# Editing a minibinder against a DUF3293 domain

The starting design is a helical minibinder of 76 residues, set against a DUF3293 domain-containing protein from Roseobacteraceae.

Target sequence: MDPSDVSSEKVAAYEATHYQVGSGTDAFVMRVGKFSANLNALFERNEKDCAIFITAFNPLGETQGIEANEEAQSRLYEQLCAITEVVIEGVGADPTGAWPPEASYLALGVDQKMAEHLGRSFRQDVVLWAGADAVPRLLFLR

Starting binder: SEEEEEAMEELGELWSDAHKFLEELGSKTRGEIAEFLVEAGEELEEIIEGLDEEERELQTLLFTQFVENVLKRAAR

The two are predicted to dock like this:
Amino acid sequence: MDPSDVSSEKVAAYEATHYQVGSGTDAFVMRVGKFSANLNALFERNEKDCAIFITAFNPLGETQGIEANEEAQSRLYEQLCAITEVVIEGVGADPTGAWPPEASYLALGVDQKMAEHLGRSFRQDVVLWAGADAVPRLLFLR
Amino acid sequence: SEEEEEAMEELGELWSDAHKFLEELGSKTRGEIAEFLVEAGEELEEIIEGLDEEERELQTLLFTQFVENVLKRAAR
Repeated sequence: MDPSDVSSEKVAAYEATHYQVGSGTDAFVMRVGKFSANLNALFERNEKDCAIFITAFNPLGETQGIEANEEAQSRLYEQLCAITEVVIEGVGADPTGAWPPEASYLALGVDQKMAEHLGRSFRQDVVLWAGADAVPRLLFLR
Repeated sequence: SEEEEEAMEELGELWSDAHKFLEELGSKTRGEIAEFLVEAGEELEEIIEGLDEEERELQTLLFTQFVENVLKRAAR
């Protein structure tokens, strides 16, 4: 195990996180290490075999103002939409409410190498990524 | 750095234009598509000179995927 700069308490927090995808009747939640039948169905419908779940909020894990977060999020969205037709709004949420929800995007067709680059570009400690098995896992970037 | 901040701002404009181009793709001729891709590529090459190596690699990969996305959709 390579802890990098991420503590075991931080890892446990990410593993407890609900990665909410979409809204309304088609919404679903992903968990680290858990097969997602809904993600798998998205893969099949769109003929994709991988996805990233990423936010541009609070780079380096540091809270920043809402305007800065929204500007970064817009930049992330435009880059994702340029490279894939399947980009869905999401939210990373703490089920206990210990920290505020983070607006995020699920983007299909982003392979692991690209996902790692995107995470580093937006200075995130971790991004969530899933391959063809539709089992999301953490990619530690720091 | 000020150079990196300027490059990131220019990147934002480039990807905003690219996203808008994709939204309007059905109205573009093959000549317009080729012109946009060449001009966007030349602009990107200039912008990434102000970025570190990892960001340049990302932007090159993003642009390659964007070109493939455009060409695939245009062939439909």

The binder's first helix lays Trp15, His19 and Leu22 against the target helix carrying Tyr77, Gln79, Cys81 and Ala82. Its third helix reaches across that helix and another, with Leu58, Leu61 and Leu62 covering the target's Ile83, Met114, His117 and Leu118. Polar contacts border this patch.

Every structure and outcome here is a computer prediction, not a laboratory measurement. Each candidate edits the best design so far and is compared with it.

## L58Q

Q: Binder Leu58 rests against target His117 and Leu118. Which way does predicted binding move with L58Q?

A: Downward. Gln58 touches target His117 and Ser121 but leaves Leu118, and the binder's salt bridges to Arg120 and Lys113 disappear. A polar amide probably suits this greasy spot poorly, so leucine stays.

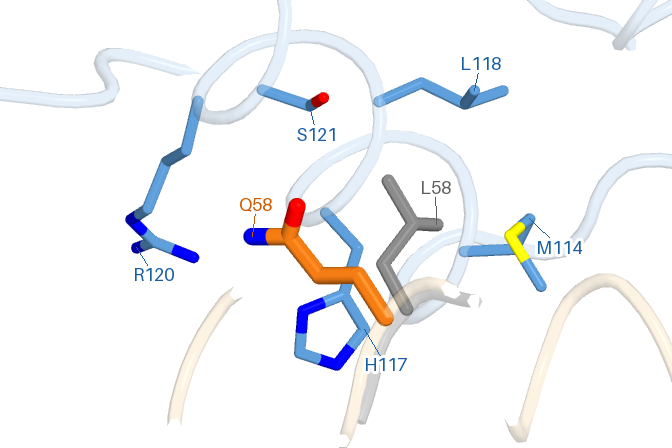
L58Q near target His117, Leu118 and Ser121, with the old side chain gray, the new one orange and target residues blue. Only one of the repeated predictions is pictured each time, with dashes for its possible hydrogen bonds; a bond that most other predictions lack is treated as absent in the text.

## Q59E

Q: Binder Gln59 only grazes target Gln79. Is the Q59E variant expected to keep, gain or lose binding?

A: Likely to keep it. Glu59 hydrogen-bonds to target Gln79, while binder Glu57 loses its salt bridge to Lys113. These changes may cancel, and the edit is not kept.

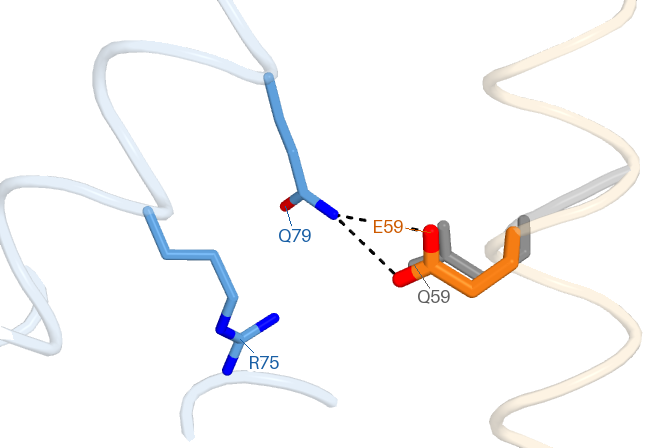
Q59E beside target Arg75 and Gln79.

## L58M

Q: Binder Leu58 again starts against target His117 and Leu118. True or false: L58M is predicted to favor binding.

A: False; it is predicted to disfavor it. Met58 retains target His117 but misses Leu118, and the binder's hydrogen bond to Ser121 goes. Methionine is hydrophobic too, so leucine's branched shape seems to matter, and leucine remains.

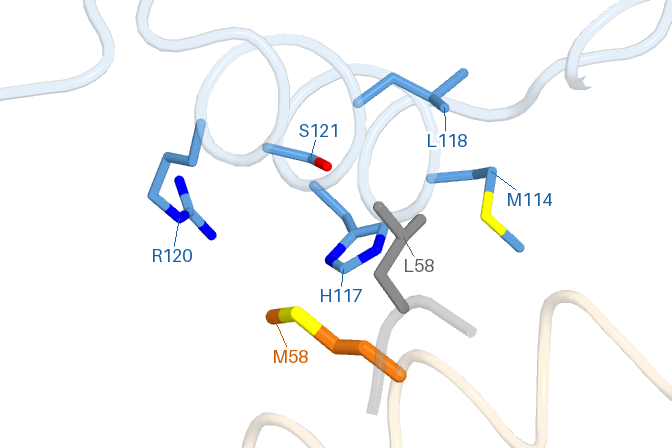
L58M among target Met114, His117 and Leu118.

## L58Y/L62R

Q: Binder Leu58 covers target His117 and Leu118, while Leu62 meets Gln79, Ile83 and Met114. What verdict would you give L58Y/L62R for predicted binding?

A: Strongly unfavorable. No reliable placement of the binder emerges, and the pair is dropped. Extra bulk or a buried charge could disrupt the hydrophobic patch, but neither edit can be singled out.

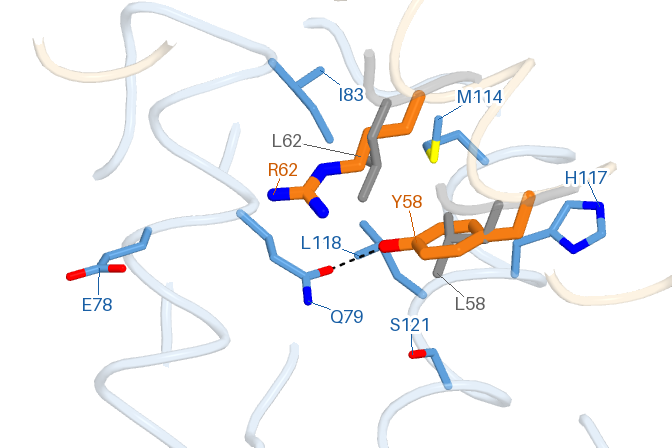
L58Y/L62R with target Gln79, Ile83, Met114, His117 and Leu118.

## S16A

Q: Binder Ser16 brushes target Glu78. In which direction does S16A move computed binding?

A: Upward. Ala16 settles against target Glu78, and binder Arg76 gains a salt bridge to Glu85. Alanine favors helices more than serine does, which may steady this part of the interface. S16A is carried forward.

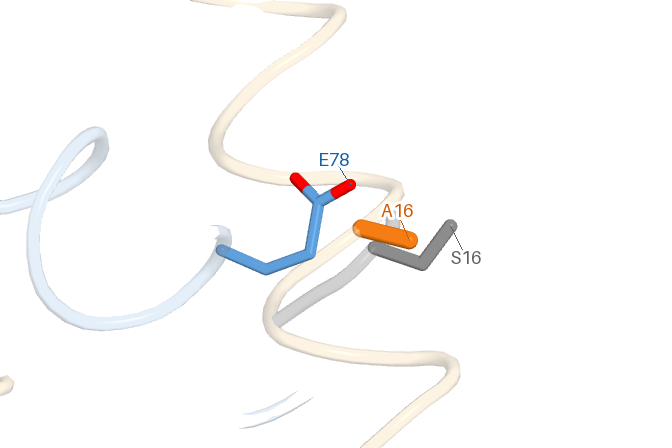
S16A next to target Glu78.

## E55R/F66Q

Q: Binder Glu55 hydrogen-bonds to target Ser121, and Phe66 leans on Ala82. Would you expect E55R/F66Q to keep, gain or lose binding?

A: Likely to lose a great deal. The binder's position becomes uncertain, and both edits are discarded. Reversing a charge and removing an aromatic ring could each be responsible.

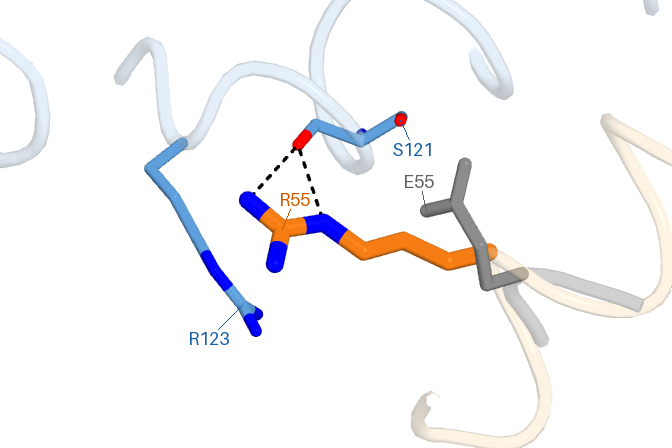
E55R near target Ser121 and Arg123.

## W15T

Q: Binder Trp15 now lies across target Glu78, Gln79 and Ala82. True or false: W15T would improve predicted binding.

A: False; it falls sharply. Thr15 reaches target Glu78 and Gln79 but not Ala82, and binder Ala16 and Arg73 lose their contacts. Threonine is probably too small to replace the broad ring, so tryptophan stays.

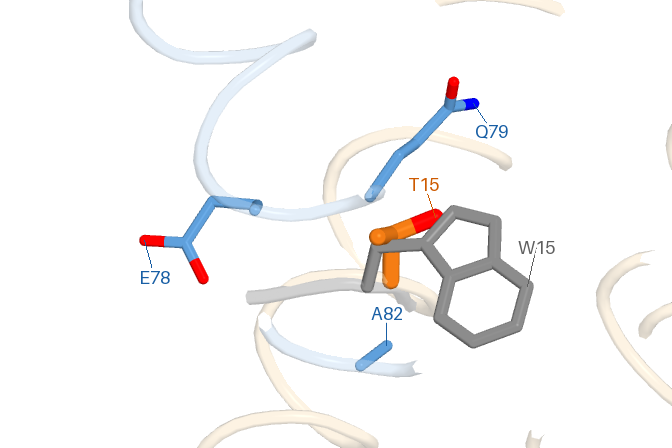
W15T facing target Glu78, Gln79 and Ala82.

## Q59K

Q: Binder Gln59 sits just within reach of target Gln79. How would you judge Q59K for modelled binding?

A: Very unfavorable. The complex has no dependable arrangement, and the edit is dropped. Since glutamate was tolerated, lysine's positive charge or extra length may be the trouble.

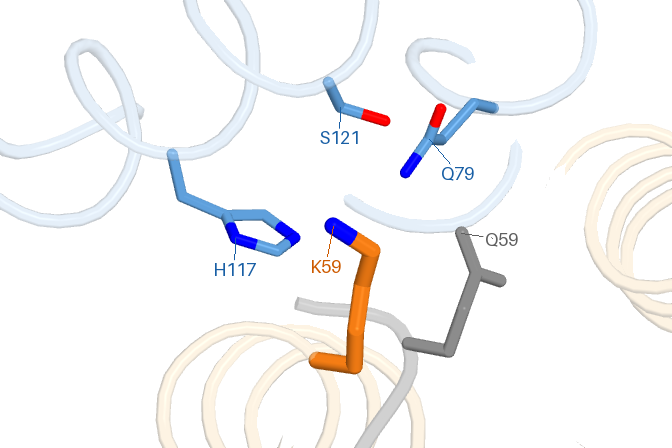
Q59K with target Gln79, His117 and Ser121.

## W15L

Q: Binder Trp15 spans target Glu78, Gln79 and Ala82. Where does predicted binding go with W15L?

A: Steeply downward. The binder can no longer be placed with confidence. Hydrophobicity alone apparently cannot replace a large, flat ring, and Trp15 is retained.

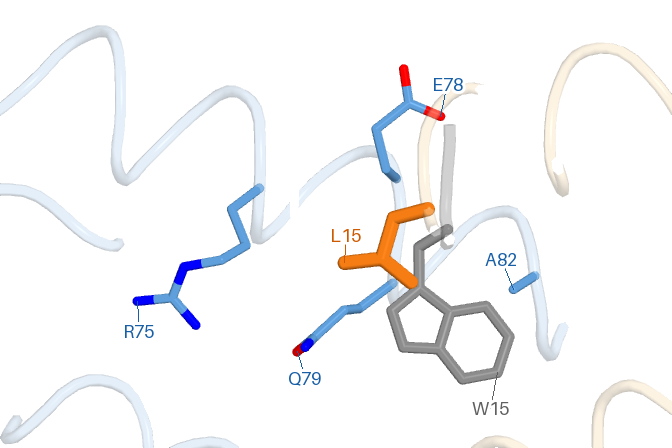
W15L near target Glu78, Gln79 and Ala82.

## R73M

Q: Binder Arg73 lies against target Glu85 and forms a salt bridge with it. Is R73M expected to keep, gain or lose binding?

A: Likely to gain. Met73 makes no lasting target contact, while binder Gln59 picks up a hydrogen bond to Gln79. The contacts do not fully explain the gain, though an exposed salt bridge is often worth little. R73M joins S16A in the best design so far.

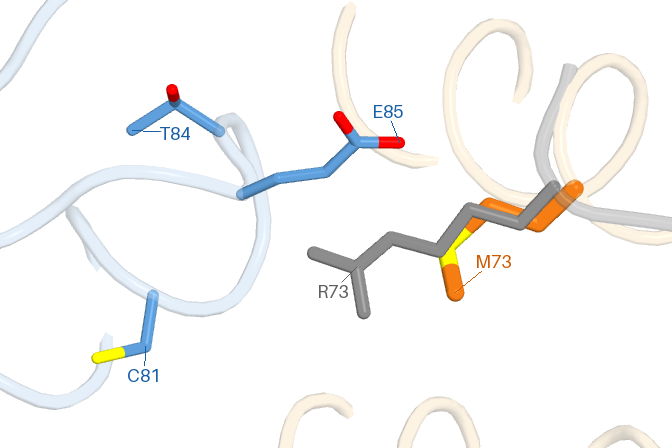
R73M near target Cys81, Thr84 and Glu85.

## R76P

Q: Arg76, the binder's last residue, also forms a salt bridge with target Glu85. True or false: R76P is predicted to help binding.

A: False; predicted binding is about the same. Pro76 has no persistent target contact, suggesting that the bridge from this chain end contributes little. The edit is not adopted.

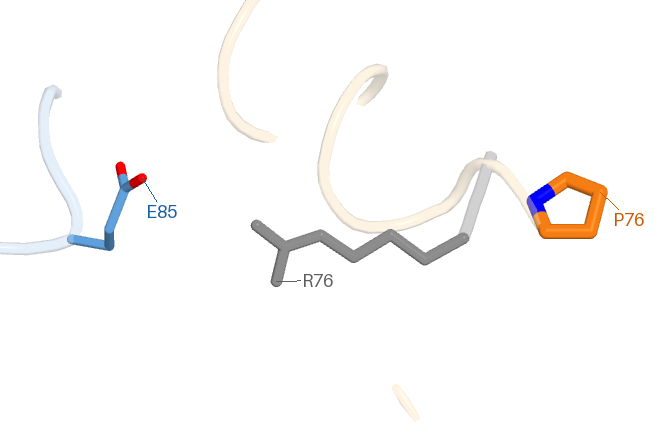
R76P and target Glu85.

## H19T

Q: Binder His19 nestles against target Tyr77 and Cys81 and now hydrogen-bonds to Glu78. What is your verdict on H19T for computed binding?

A: Strongly unfavorable. Thr19 hydrogen-bonds to the backbone of target Glu78 but leaves Tyr77 and Cys81. Histidine stays, its ring apparently supplying packing that a short polar side chain cannot.

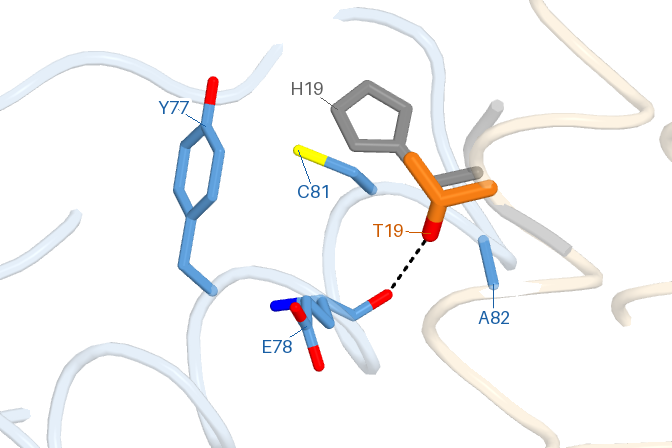
H19T facing target Tyr77, Glu78 and Cys81.

## A18P/H19R

Q: Binder Ala18 skims target Ala82, and His19 engages Tyr77, Glu78 and Cys81. Which way does A18P/H19R shift predicted binding?

A: Far downward. Arg19 touches target Cys81 and forms a salt bridge with Glu78 but loses Tyr77, and Pro18 makes no stable contact. Proline may distort the helix, or arginine may fit poorly. The effects cannot be separated, and neither edit is kept.

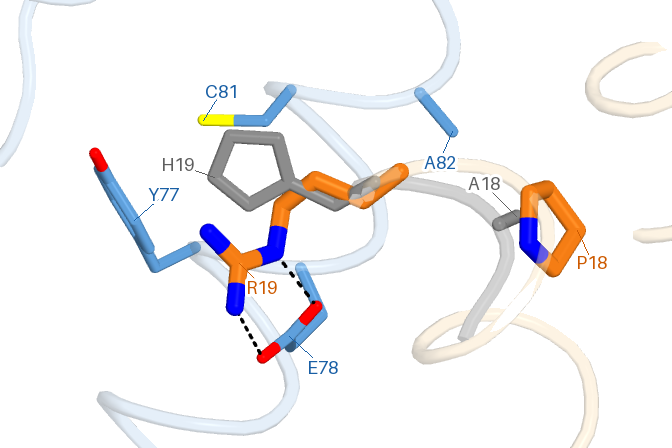
A18P/H19R with target Tyr77, Glu78, Cys81 and Ala82.

## W15H

Q: Binder Trp15 still covers target Glu78, Gln79 and Ala82. Should we expect W15H to keep, gain or lose binding?

A: Likely to lose heavily. Like threonine, His15 touches target Glu78 and Gln79 but misses Ala82, and binder Ala16 loses Glu78. A smaller aromatic ring seems insufficient, so tryptophan remains.

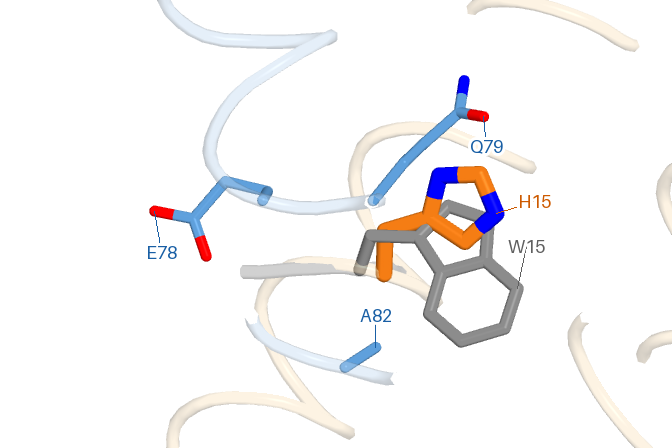
W15H beside target Glu78, Gln79 and Ala82.

## E55Y

Q: Binder Glu55 accepts a hydrogen bond from target Ser121. True or false: E55Y would favor modelled binding.

A: False; it drops substantially. Tyr55 presses against target Ser121 without the hydrogen bond, and binder Gln59 loses its bond to Gln79. This edge seems to prefer a carboxylate to a bulky ring, and glutamate stays.

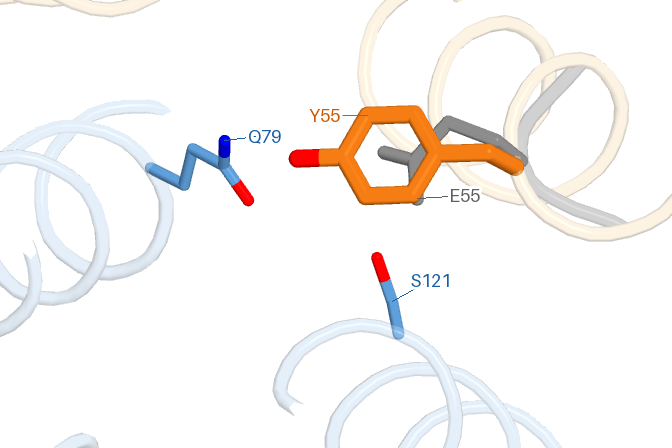
E55Y near target Gln79 and Ser121.

## W15A/N69L

Q: Binder Trp15 lies over target Glu78, Gln79 and Ala82, and Asn69 hydrogen-bonds to the Ala82 backbone. What verdict does W15A/N69L earn for predicted binding?

A: Highly unfavorable. No trustworthy binding arrangement appears, and the pair is set aside. The other Trp15 replacements suggest that losing the ring could suffice, but N69L may contribute.

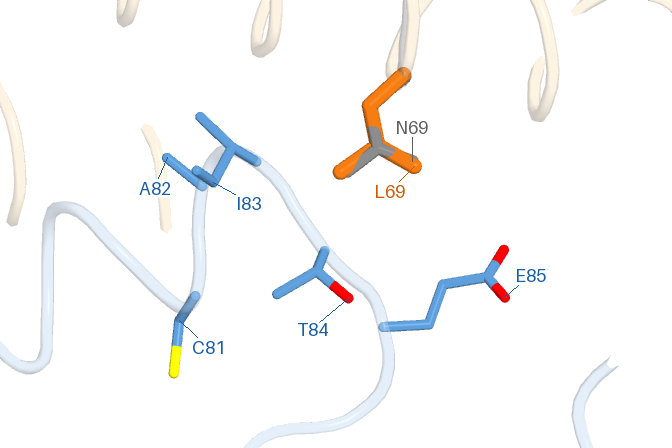
N69L near target Ala82, Ile83 and Glu85, with the variant overlaid on the earlier design's pose.

## L71K

Q: Binder Leu71 has no regular contact with the target. In which direction does computed binding move with L71K?

A: Sharply downward. Lys71 also stays clear of the target, and binder Gln59 loses its hydrogen bond to Gln79. The contacts explain little; perhaps leucine supports the binder's own fold. It is retained.

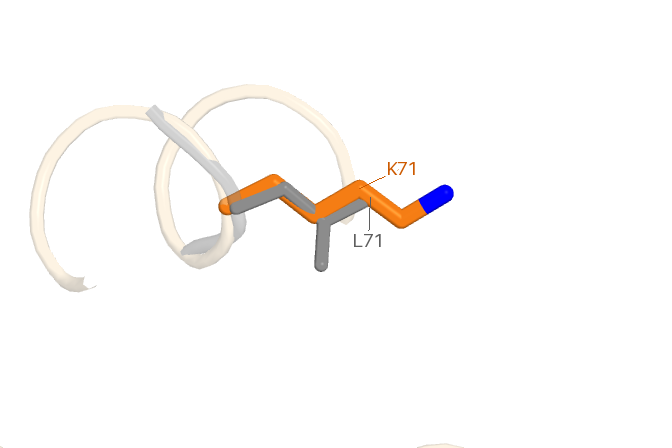
L71K, with no target residue close enough to be drawn.

## A18Y/E54D

Q: Binder Ala18 lightly touches target Ala82, while Glu54 rests on Arg120 and forms a salt bridge with it. Is A18Y/E54D expected to keep, gain or lose binding?

A: Likely to gain. Asp54 keeps the bridge to target Arg120 and adds a hydrogen bond to His117, while Tyr18 still only grazes Ala82. The shorter acid may be better placed, but neither edit is tested alone. Both are carried forward.

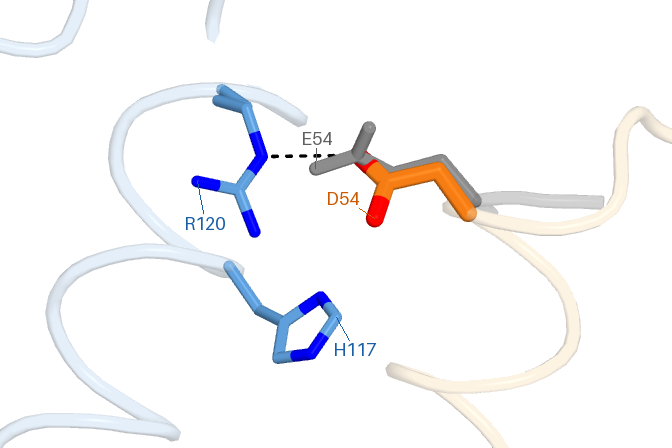
E54D with target His117 and Arg120.

## F36Y/N69L

Q: Binder Phe36, on the second helix, makes no consistent target contact, and Asn69 hydrogen-bonds to the backbone of target Ala82. True or false: F36Y/N69L is predicted to favor binding.

A: False; it is predicted to weaken it greatly. Leu69 trades the hydrogen bond for contact with target Ile83, Thr84 and Glu85, while Tyr36 stays off the interface. The lost bond may matter, or the new hydroxyl may disturb the binder's fold. Both edits are dropped.

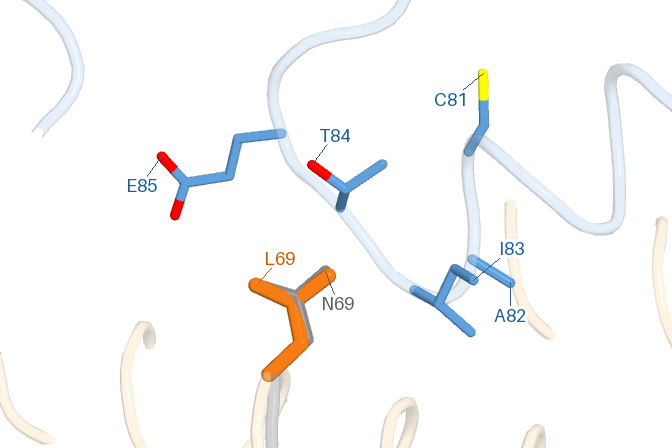
N69L beside target Ala82, Ile83, Thr84 and Glu85.

## The final design

The best design overall carries S16A/A18Y/E54D/R73M. Its predicted binding is far better than that of the start, and its interface is modelled with confidence.

Final binder: SEEEEEAMEELGELWADYHKFLEELGSKTRGEIAEFLVEAGEELEEIIEGLDEDERELQTLLFTQFVENVLKMAAR

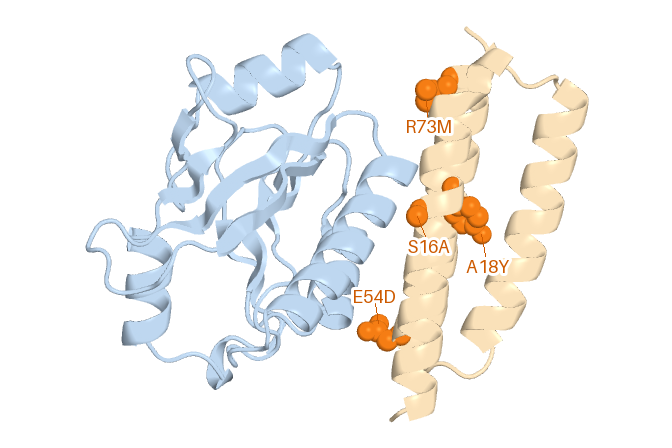
The whole final complex, with the target pale blue, the binder pale orange and side chains that differ from the start as orange spheres.

## What this target wants from a binder

Against the target helix from Tyr77 to Ile83, the predictions favor tryptophan's broad ring at binder position 15, a small alanine at 16, and histidine at 19, which both packs and hydrogen-bonds. Over the target's Ile83, Met114, His117 and Leu118, they favor leucine at 58, accompanied by Leu62. Binder Leu22 and Phe66 cover target Ala82, though these two and Leu62 are never edited alone.

Around that patch, the favored design uses polar partners: Asp54 for target His117 and Arg120, Glu55 for Ser121, Gln59 for Gln79, and Asn69 for the Ala82 backbone. The evidence for Asp54, Asn69 and Tyr18 comes only from paired edits. Salt bridges from binder positions 73 and 76 to target Glu85 appear individually dispensable, and methionine is preferred to arginine at 73, although binder Lys72 pairs with Glu85 in the final model.

The predictions argue against shrinking binder Trp15 or His19, replacing Leu58 even with methionine, putting tyrosine at 55, or putting lysine at 59. They also favor keeping Leu71, which seems to matter without touching the target.